Mutational analysis of a nanobody designed against glycine cleavage system H protein

The starting design was a 121-residue nanobody directed against a bacterial glycine cleavage system H protein. All structures and binding outcomes came from evaluating computer-modelled interfaces, and none was measured.

Target sequence: MSNPNLKFARTHEWVLSEGETAKVGISDFAVKELTDLVFMQLPGVGSEMKVGEVFGEVESVKAVSDLYGPVSGTVAAVNSELPGNLQWLSDDPFGKGWIAEIKLADRKELEALMSQDEYVKFCESQAH

Starting nanobody sequence: EVQLVESGGGLVQPGGSLRLSCAASGRTFNVIEMGWFRQAPGKGRELVASIARFAGLTYYPDSVEGRFTISRDNAKRMVYLQMNSLRAEDTAVYYCAAVENVGAKPDYAYWGQGTQVTVSS

Modelled complex:
């Protein structure tokens, strides 16, 4: 699973880039840690995602967690079916579990993110 | 800009306990991660605890695991470090710090002024 276009933030968002666009979601590790998801607030189409800034939220039965921009860009599309199909976050986190598609503002921001192998090691270090 | 102010340091006997507090203020308290660092005389700063905003995940190095506990109170804009079973080697200036970035390596961009903890008989 070494896809060079798939990167991860330490806040557990993933970015799958394709040229000047990218899809953004949250990892299966994040979904497992939040448990029973009941709500997701999507960003607005046309809004600006900024690296390190909140762009949405996800709610489980025990907590609300912010979603942080892993990179910067303009939101071109959102997965409007996702809030009604939250199981996709577990079942197909990098496919049907996509949250937003953005037009990247600065591809260099991807270089600061983790590869999948680095992310797996990072998650293991976060084990209690 | 985030401003951090530590308190709760002092002199304590070995085996004792202290609770450090970090008051956060400024326009962006919703920082990604908060940490406690310590710096003993003549040594570099070392991380002793961190707490992520995501799911409240924590990290401790082996040197303090089981003895130190970080916690967070978002309503009061406070981060705490409970230090139990203190040892002489825990003597240091303790700093609260905040992470600004989402990248692979945390960038602790905001620091407090520090609070002295001295563990001595």
């Amino acid at each position: 699973m070494s896809n060079p276009n798939l990167k991860f933030a330490r806040t557990h968002e993933w970015v799958l880039s394709e040229g000047e666009t990218a899809k953004v979601g949250i990892s299966d590790f994040a979904v497992k840690e939040l448990t029973d998801l009941v709500f997701m607030q999507l960003p607005g189409v046309g809004s600006e995602m900024k690296v390190g800034e909140v762009f949405g939220e996800v709610e489980s039965v025990k907590a609300v967690s912010d979603l942080y921009g892993p990179v910067s860009g303009t939101v071109a599309a959102v997965n409007s079916e996702l809030p009604g199909n939250l199981q996709w976050l577990s079942d197909d986190p990098f496919g049907k579990g996509w949250i937003a598609e953005i037009k990247l503002a600065d591809r260099k921001e991807l270089e600061a993110l983790m590869s999948q192998d680095e992310y797996v090691k990072f998650c293991e270090s976060q084990a209690h | 800009e985030v401003q951090l102010v530590e308190s709760g340091g002092g002199l304590v006997q070995p085996g004792g306990s202290l609770r450090l507090s970090c008051a956060a203020s400024g326009r962006t308290f919703n920082v990604i991660e908060m940490g406690w660092f310590r710096q003993a005389p003549g040594k570099g700063r070392e991380l002793v605890a961190s707490i992520a905003r995501f799911a409240g995940l924590t990290y401790y190095p082996d040197s303090v695991e089981g003895r130190f506990t970080i916690s967070r109170d978002n309503a009061k804009r406070m981060v705490y470090l409970q230090m139990n079973s203190l040892r002489a080697e825990d003597t240091a200036v303790y700093y609260c710090a905040a992470v600004e970035n989402v990248g692979a390596k945390p960038d602790y961009a905001y620091w407090g002024q520090g609070t002295q903890v001295t563990v001595s008989s």

Residues are numbered sequentially along each chain, without an antibody numbering scheme. All three complementarity-determining regions (CDRs) met the target. In CDR1, Ile32 lay against target Thr11 and Tyr68, and Glu33 formed a salt bridge with target Arg10. In CDR2, Arg53 engaged target Asp66 and Tyr68, Phe54 nestled among target His12, Ala30, Glu33, Leu34 and Ser65, and Leu57 rested on target Phe29. In CDR3, Val102, Ala104 and Pro106 gathered around target Arg10, with Ala104 also bonding to the backbone of target Ala112. Each variant was made from the best design so far.

1. The first variant combined R53Y and N101A. Arg53 had formed a salt bridge with target Asp66 and a hydrogen bond to target Tyr68, while Asn101 had grazed target Arg10. With these mutations, the binder was predicted to bind less avidly, and the starting design was retained. No reliable pose emerged; the lost charge pairing was a possible, unisolated cause.

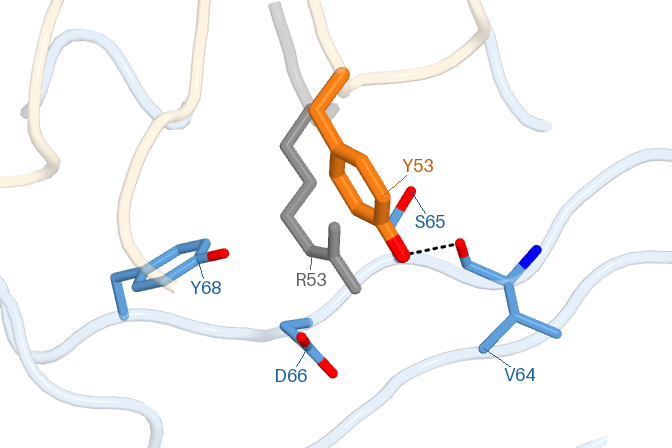
R53Y near target Asp66 and Tyr68, with the old side chain gray, the new one orange and target residues blue. Throughout, dashed lines are the polar contacts of just the one model drawn; the text follows the consensus of the predictions, so the two can differ.

2. I32T, F54H, A104F and P106Q altered the contact with target Thr11 and Tyr68, the phenyl ring near target His12 and Leu34, and CDR3 residues beside target Arg10. The set amounted to a large downgrade in predicted binding and was discarded. The complex could not be modelled confidently, although making nonpolar contact residues polar plausibly contributed.

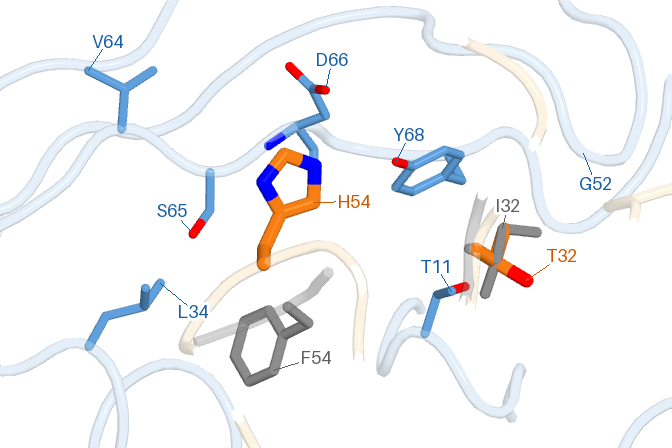
F54H and I32T, laid onto the earlier design's pose, near target Thr11, Leu34 and Tyr68.

3. R53S, A55L, L57F and V99D came next. Arg53 had paired with target Asp66, Ala55 had brushed target Ser65, Leu57 had met target Phe29, and Val99 had lacked a steady partner. Predicted binding was greatly improved, and all four mutations were carried forward. Leu55 lay against helical target residues Glu33 and Leu34, Phe57 spanned target Phe29, Glu33, Gln126 and His128, and Asp99 formed a salt bridge with target Arg10. Broader CDR2 packing may have outweighed the loss of the Arg53 bonds, but no mutation could be credited individually.

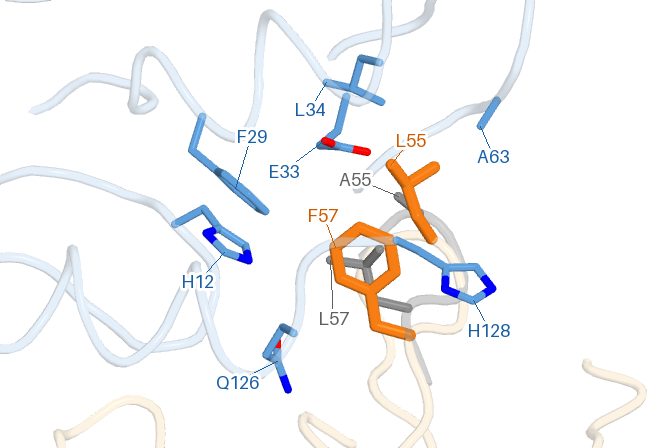
L57F and A55L with target Phe29, Glu33, Leu34, Gln126 and His128.

4. N30F and I32P replaced residues lying against target Tyr68, while G103P and P106L replaced residues contacting target Arg10. This variant was dropped, being predicted to bind far worse. Its placement was uncertain. Proline restricts the backbone and lacks an amide hydrogen, so the new prolines may have distorted the loops.

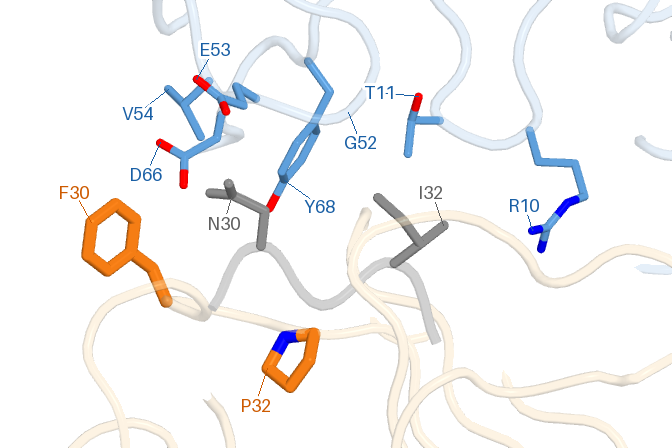
N30F and I32P, superimposed on the earlier design's pose, near target Thr11, Gly52 and Tyr68.

5. D99S alone changed the aspartate that had paired with target Arg10. With serine there, the binder was expected to bind more avidly, and this became the best design so far. Ser99 made no steady contact. Ala104 gained a backbone hydrogen bond to target Arg10, while Asn101 and Gly103 lost theirs. The salt bridge was evidently dispensable, perhaps because CDR3 settled more favorably around the arginine without it.

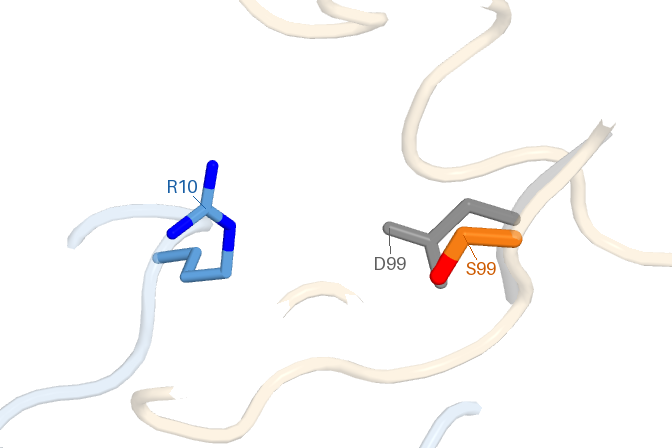
D99S beside target Arg10.

6. I32L and T58F were tested together. Ile32 had contacted target Thr11 and Tyr68, and Thr58 had bonded backbone to backbone with target Ala127. The pair represented a severe downgrade in computed binding and was rejected. Phe58 kept that bond and leaned on target Ala127 and His128, but Leu32 had no lasting contact. The β-branched shape of isoleucine may therefore have mattered beyond its hydrophobicity.

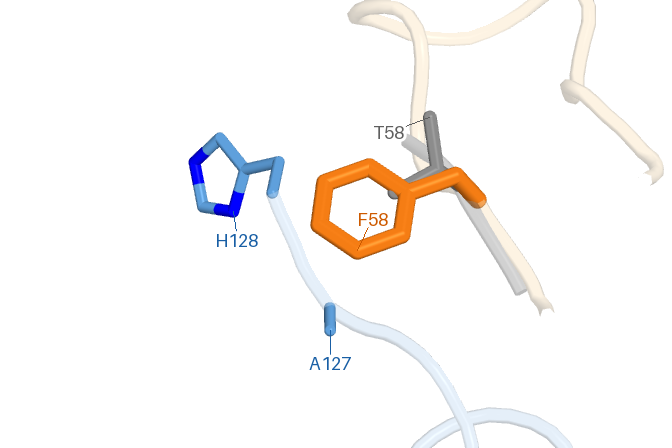
T58F beside target Ala127 and His128.

7. This variant carried F54N, F57Y, Y59W and K105Y. Phe54 had occupied the patch around target His12 and Leu34, Phe57 had stretched from target Phe29 to His128, and Tyr59 and Lys105 had been peripheral. Modelled binding was greatly impaired, and the mutations were not kept. Asn54 turned to target Thr11, while Tyr57 hydrogen-bonded to target Glu33 but lost target His128. New polar bonds apparently did not repay the lost aromatic packing.

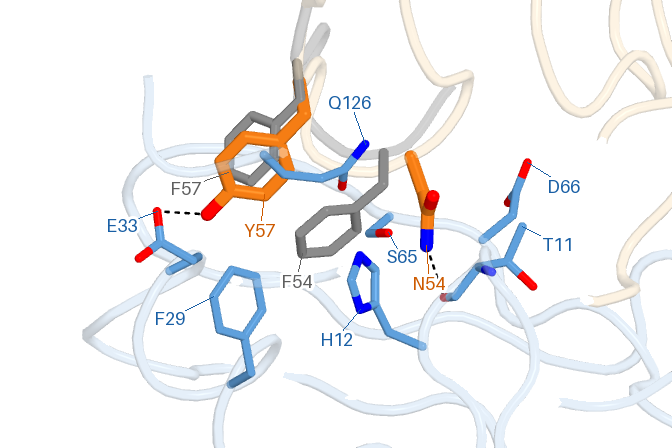
F54N and F57Y with target Thr11, His12, Phe29 and Glu33.

8. F54L and L55F exchanged neighboring side chains that had both met target Glu33 and Leu34, while A104F and P106Q changed residues beside target Arg10. The variant was set aside, with far weaker predicted binding. Phe55 took over the former partners of Phe54, Leu54 shifted toward target Thr11 and Ser65, and Phe104 additionally reached target Glu118. Although Asn30 left target Tyr68, the contacts did not readily explain so large a decline.

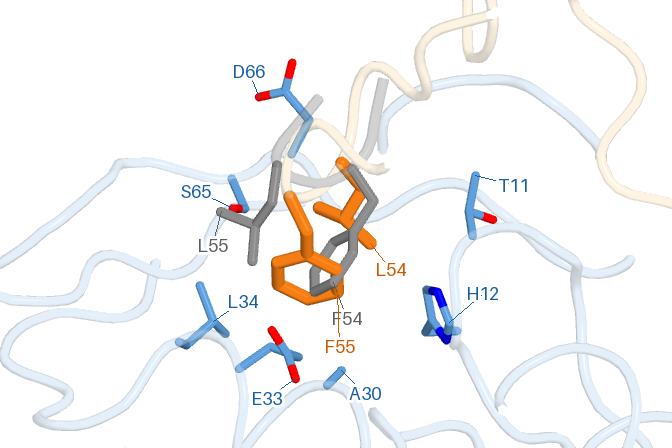
F54L and L55F with target His12, Ala30, Glu33 and Leu34.

9. N30G, F54K, V102I and P106E were introduced together. Asn30 had engaged target Gly52 and Tyr68, Phe54 the target's His12 patch, Val102 target Ala9, Arg10 and Pro70, and Pro106 target Arg10. With these changes, the binder was predicted to bind far less avidly, and none was retained. No dependable arrangement was found; placing a charged lysine against a partly nonpolar patch was one likely liability.

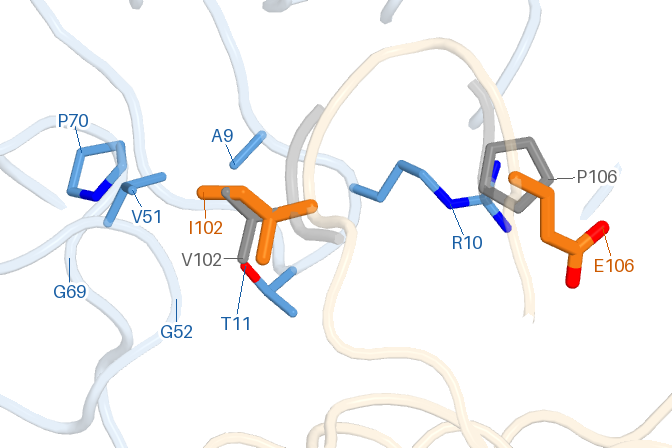
V102I and P106E near target Ala9, Arg10 and Pro70.

10. L55A and F57L restored two starting residues. Leu55 had covered target Glu33 and Leu34, and Phe57 had linked target Phe29 and Glu33 with the target's C-terminus. The reversion was a large predicted downgrade and was abandoned. Ala55 offered only a backbone hydrogen bond to target Ser65, and Leu57 touched only target Phe29, suggesting that reduced CDR2 packing was responsible.

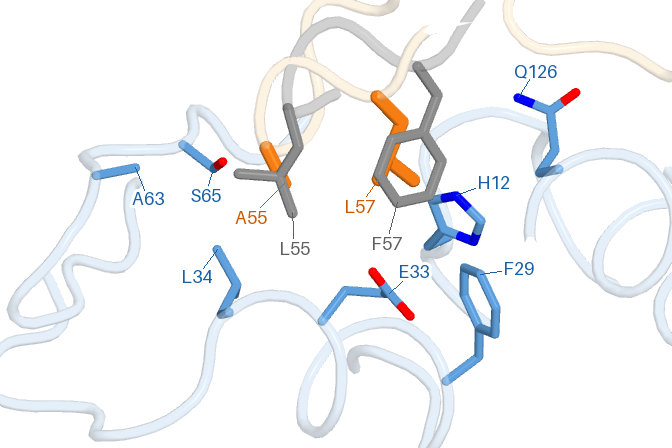
F57L and L55A with target Phe29, Glu33, Leu34 and Ser65.

11. N101R replaced an asparagine in glancing contact with target Arg10. Predicted binding was essentially unchanged, so asparagine stayed. Arg101 likewise only skimmed that residue, consistent with a side chain contributing little to the interface.

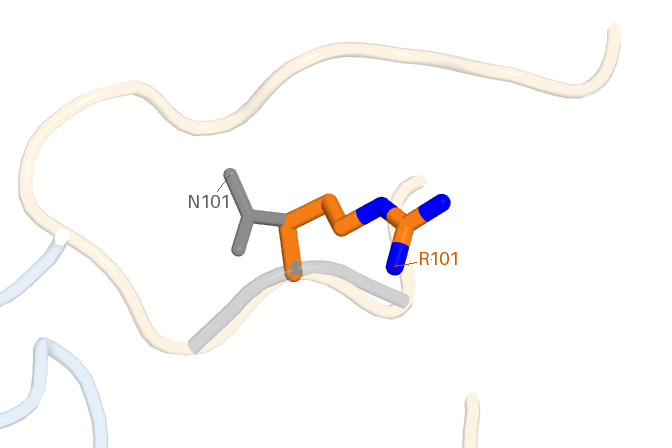
N101R, with no target residue close enough to be drawn.

12. F29D was paired with F57L. The binder's Phe29 had lacked a steady contact, whereas Phe57 had touched target Phe29, Glu33, Gln126 and His128. The variant was predicted to bind better and became the best design so far. Asp29 lightly touched target Val54 and Tyr68, Leu57 met target Phe29, Gln126, Ala127 and His128, and Thr58 gained a hydrogen bond to the backbone of target Ala127. Leucine thus seemed adequate at position 57, pointing to L55A as the liability in variant 10, although F29D might instead have compensated here.

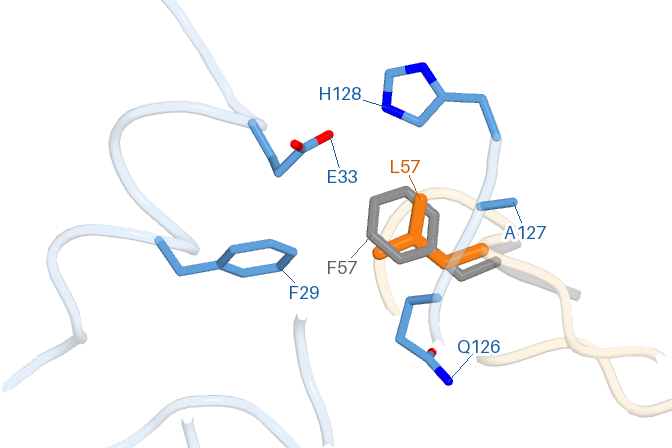
F57L with target Phe29, Gln126, Ala127 and His128.

13. A52H, S53T, L57Y and Y59L all fell in CDR2. Leu57 had bridged target Phe29 and the target's C-terminus, while the others had only brushed the target. With this set, the binder was expected to bind much less avidly, and it was not adopted. The pose was unresolved, leaving crowding by the larger residues at positions 52 and 57 a conjecture.

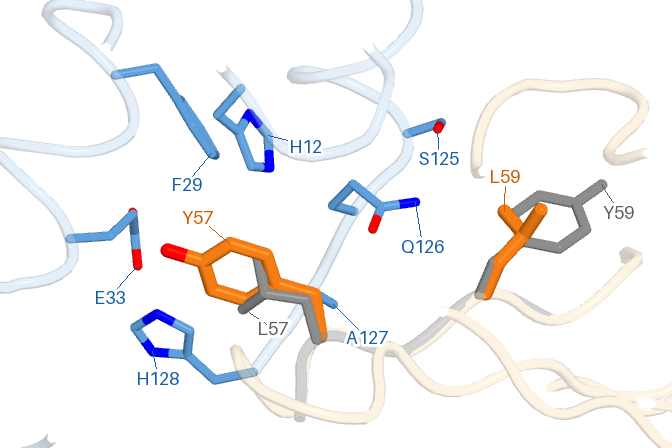
L57Y and Y59L, laid onto the earlier design's pose, near target Phe29, Ser125 and Gln126.

14. F54L, T58I, N101P and P106R altered the ring on the target's His12 patch, the threonine bonded to target Ala127, and residues near target Arg10. Together they were a major downgrade in predicted binding and were discarded. No trustworthy pose resulted. Loss of the ring or hydroxyl, a constrained CDR3, or repulsion between arginines could each have contributed.

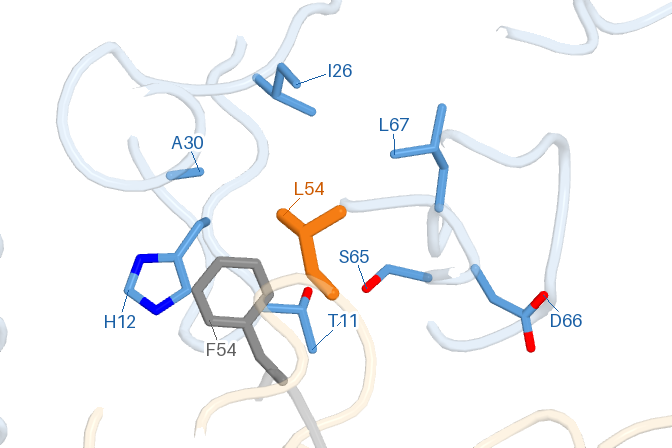
F54L near target Thr11, His12, Ala30 and Ser65.

15. N30G, L55A, S99D and D107G followed. Asn30 had rested on target Glu53 and Leu55 on target Glu33 and Leu34; Ser99 and Asp107 had lacked steady partners. Computed binding was severely impaired, and the variant was rejected. Ala55 again gave up the helix contacts, and Asp99 paired with target Arg10 while the binder's Glu33 lost that salt bridge. The two carboxylates may have competed, and both reversions agreed with earlier evidence favoring Leu55 and Ser99.

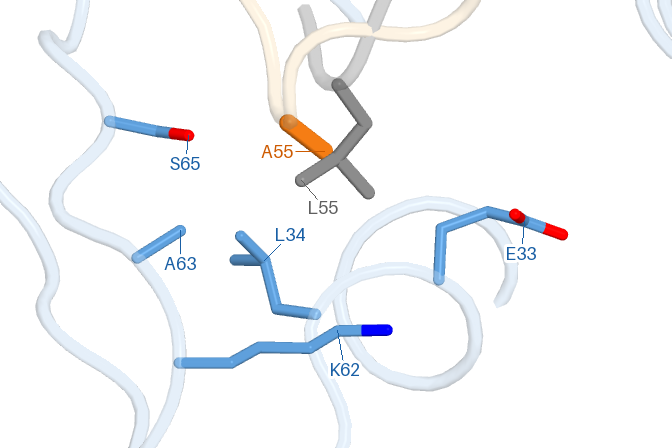
L55A with target Glu33, Leu34 and Ser65.

16. F54M and L57I changed the phenylalanine against target His12, Ala30, Glu33 and Leu34, and the leucine between target Phe29 and the target's C-terminus. The variant was dropped, as its predicted binding was far worse. Met54 moved to target Thr11 and Ser65, Ile57 lost target Ala127 and His128, and Thr58 no longer bonded to target Ala127. Hydrophobicity without the matching shape seemed insufficient at one or both positions.

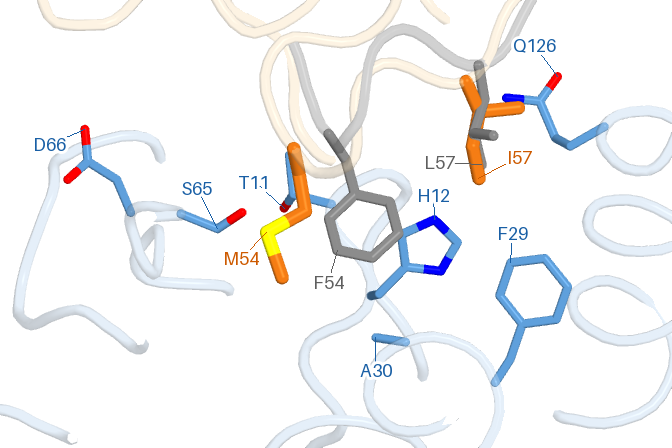
F54M and L57I with target Thr11, Phe29, Ser65 and Gln126.

The best design overall was variant 12, which differed from the start by F29D, R53S, A55L and V99S. It was predicted to bind far better than the starting design, through a confidently modelled interface.

Final nanobody sequence: EVQLVESGGGLVQPGGSLRLSCAASGRTDNVIEMGWFRQAPGKGRELVASIASFLGLTYYPDSVEGRFTISRDNAKRMVYLQMNSLRAEDTAVYYCAASENVGAKPDYAYWGQGTQVTVSS

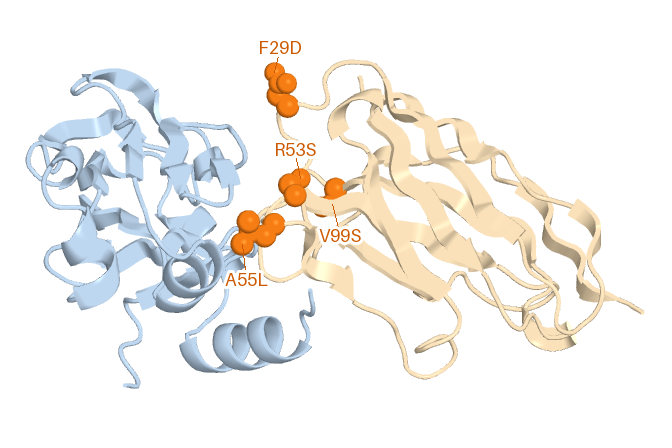
The final complex, with the target pale blue, the binder pale orange and side chains differing from the start as orange spheres.

Taken together, the predictions favored a binder with a nonpolar CDR2 face: phenylalanine at position 54 against target His12, Ala30, Glu33 and Leu34, leucine at 55 on the same helix, and leucine or phenylalanine at 57 between target Phe29 and the target's C-terminus, where Thr58 supplied hydrogen bonds. They also favored Ile32 against target Thr11 and Tyr68, and an enclosure of target Arg10 by the binder's Glu33, the backbones of Val102 and Ala104, and the ring of Pro106. Neutral serine was preferred to aspartate at position 99, the only gain isolated by a single mutation. The predictions argued against replacing Phe54, Ile32 or Pro106, shortening Leu55, or adding prolines to the loops, although each of those cautions rested on variants carrying several mutations.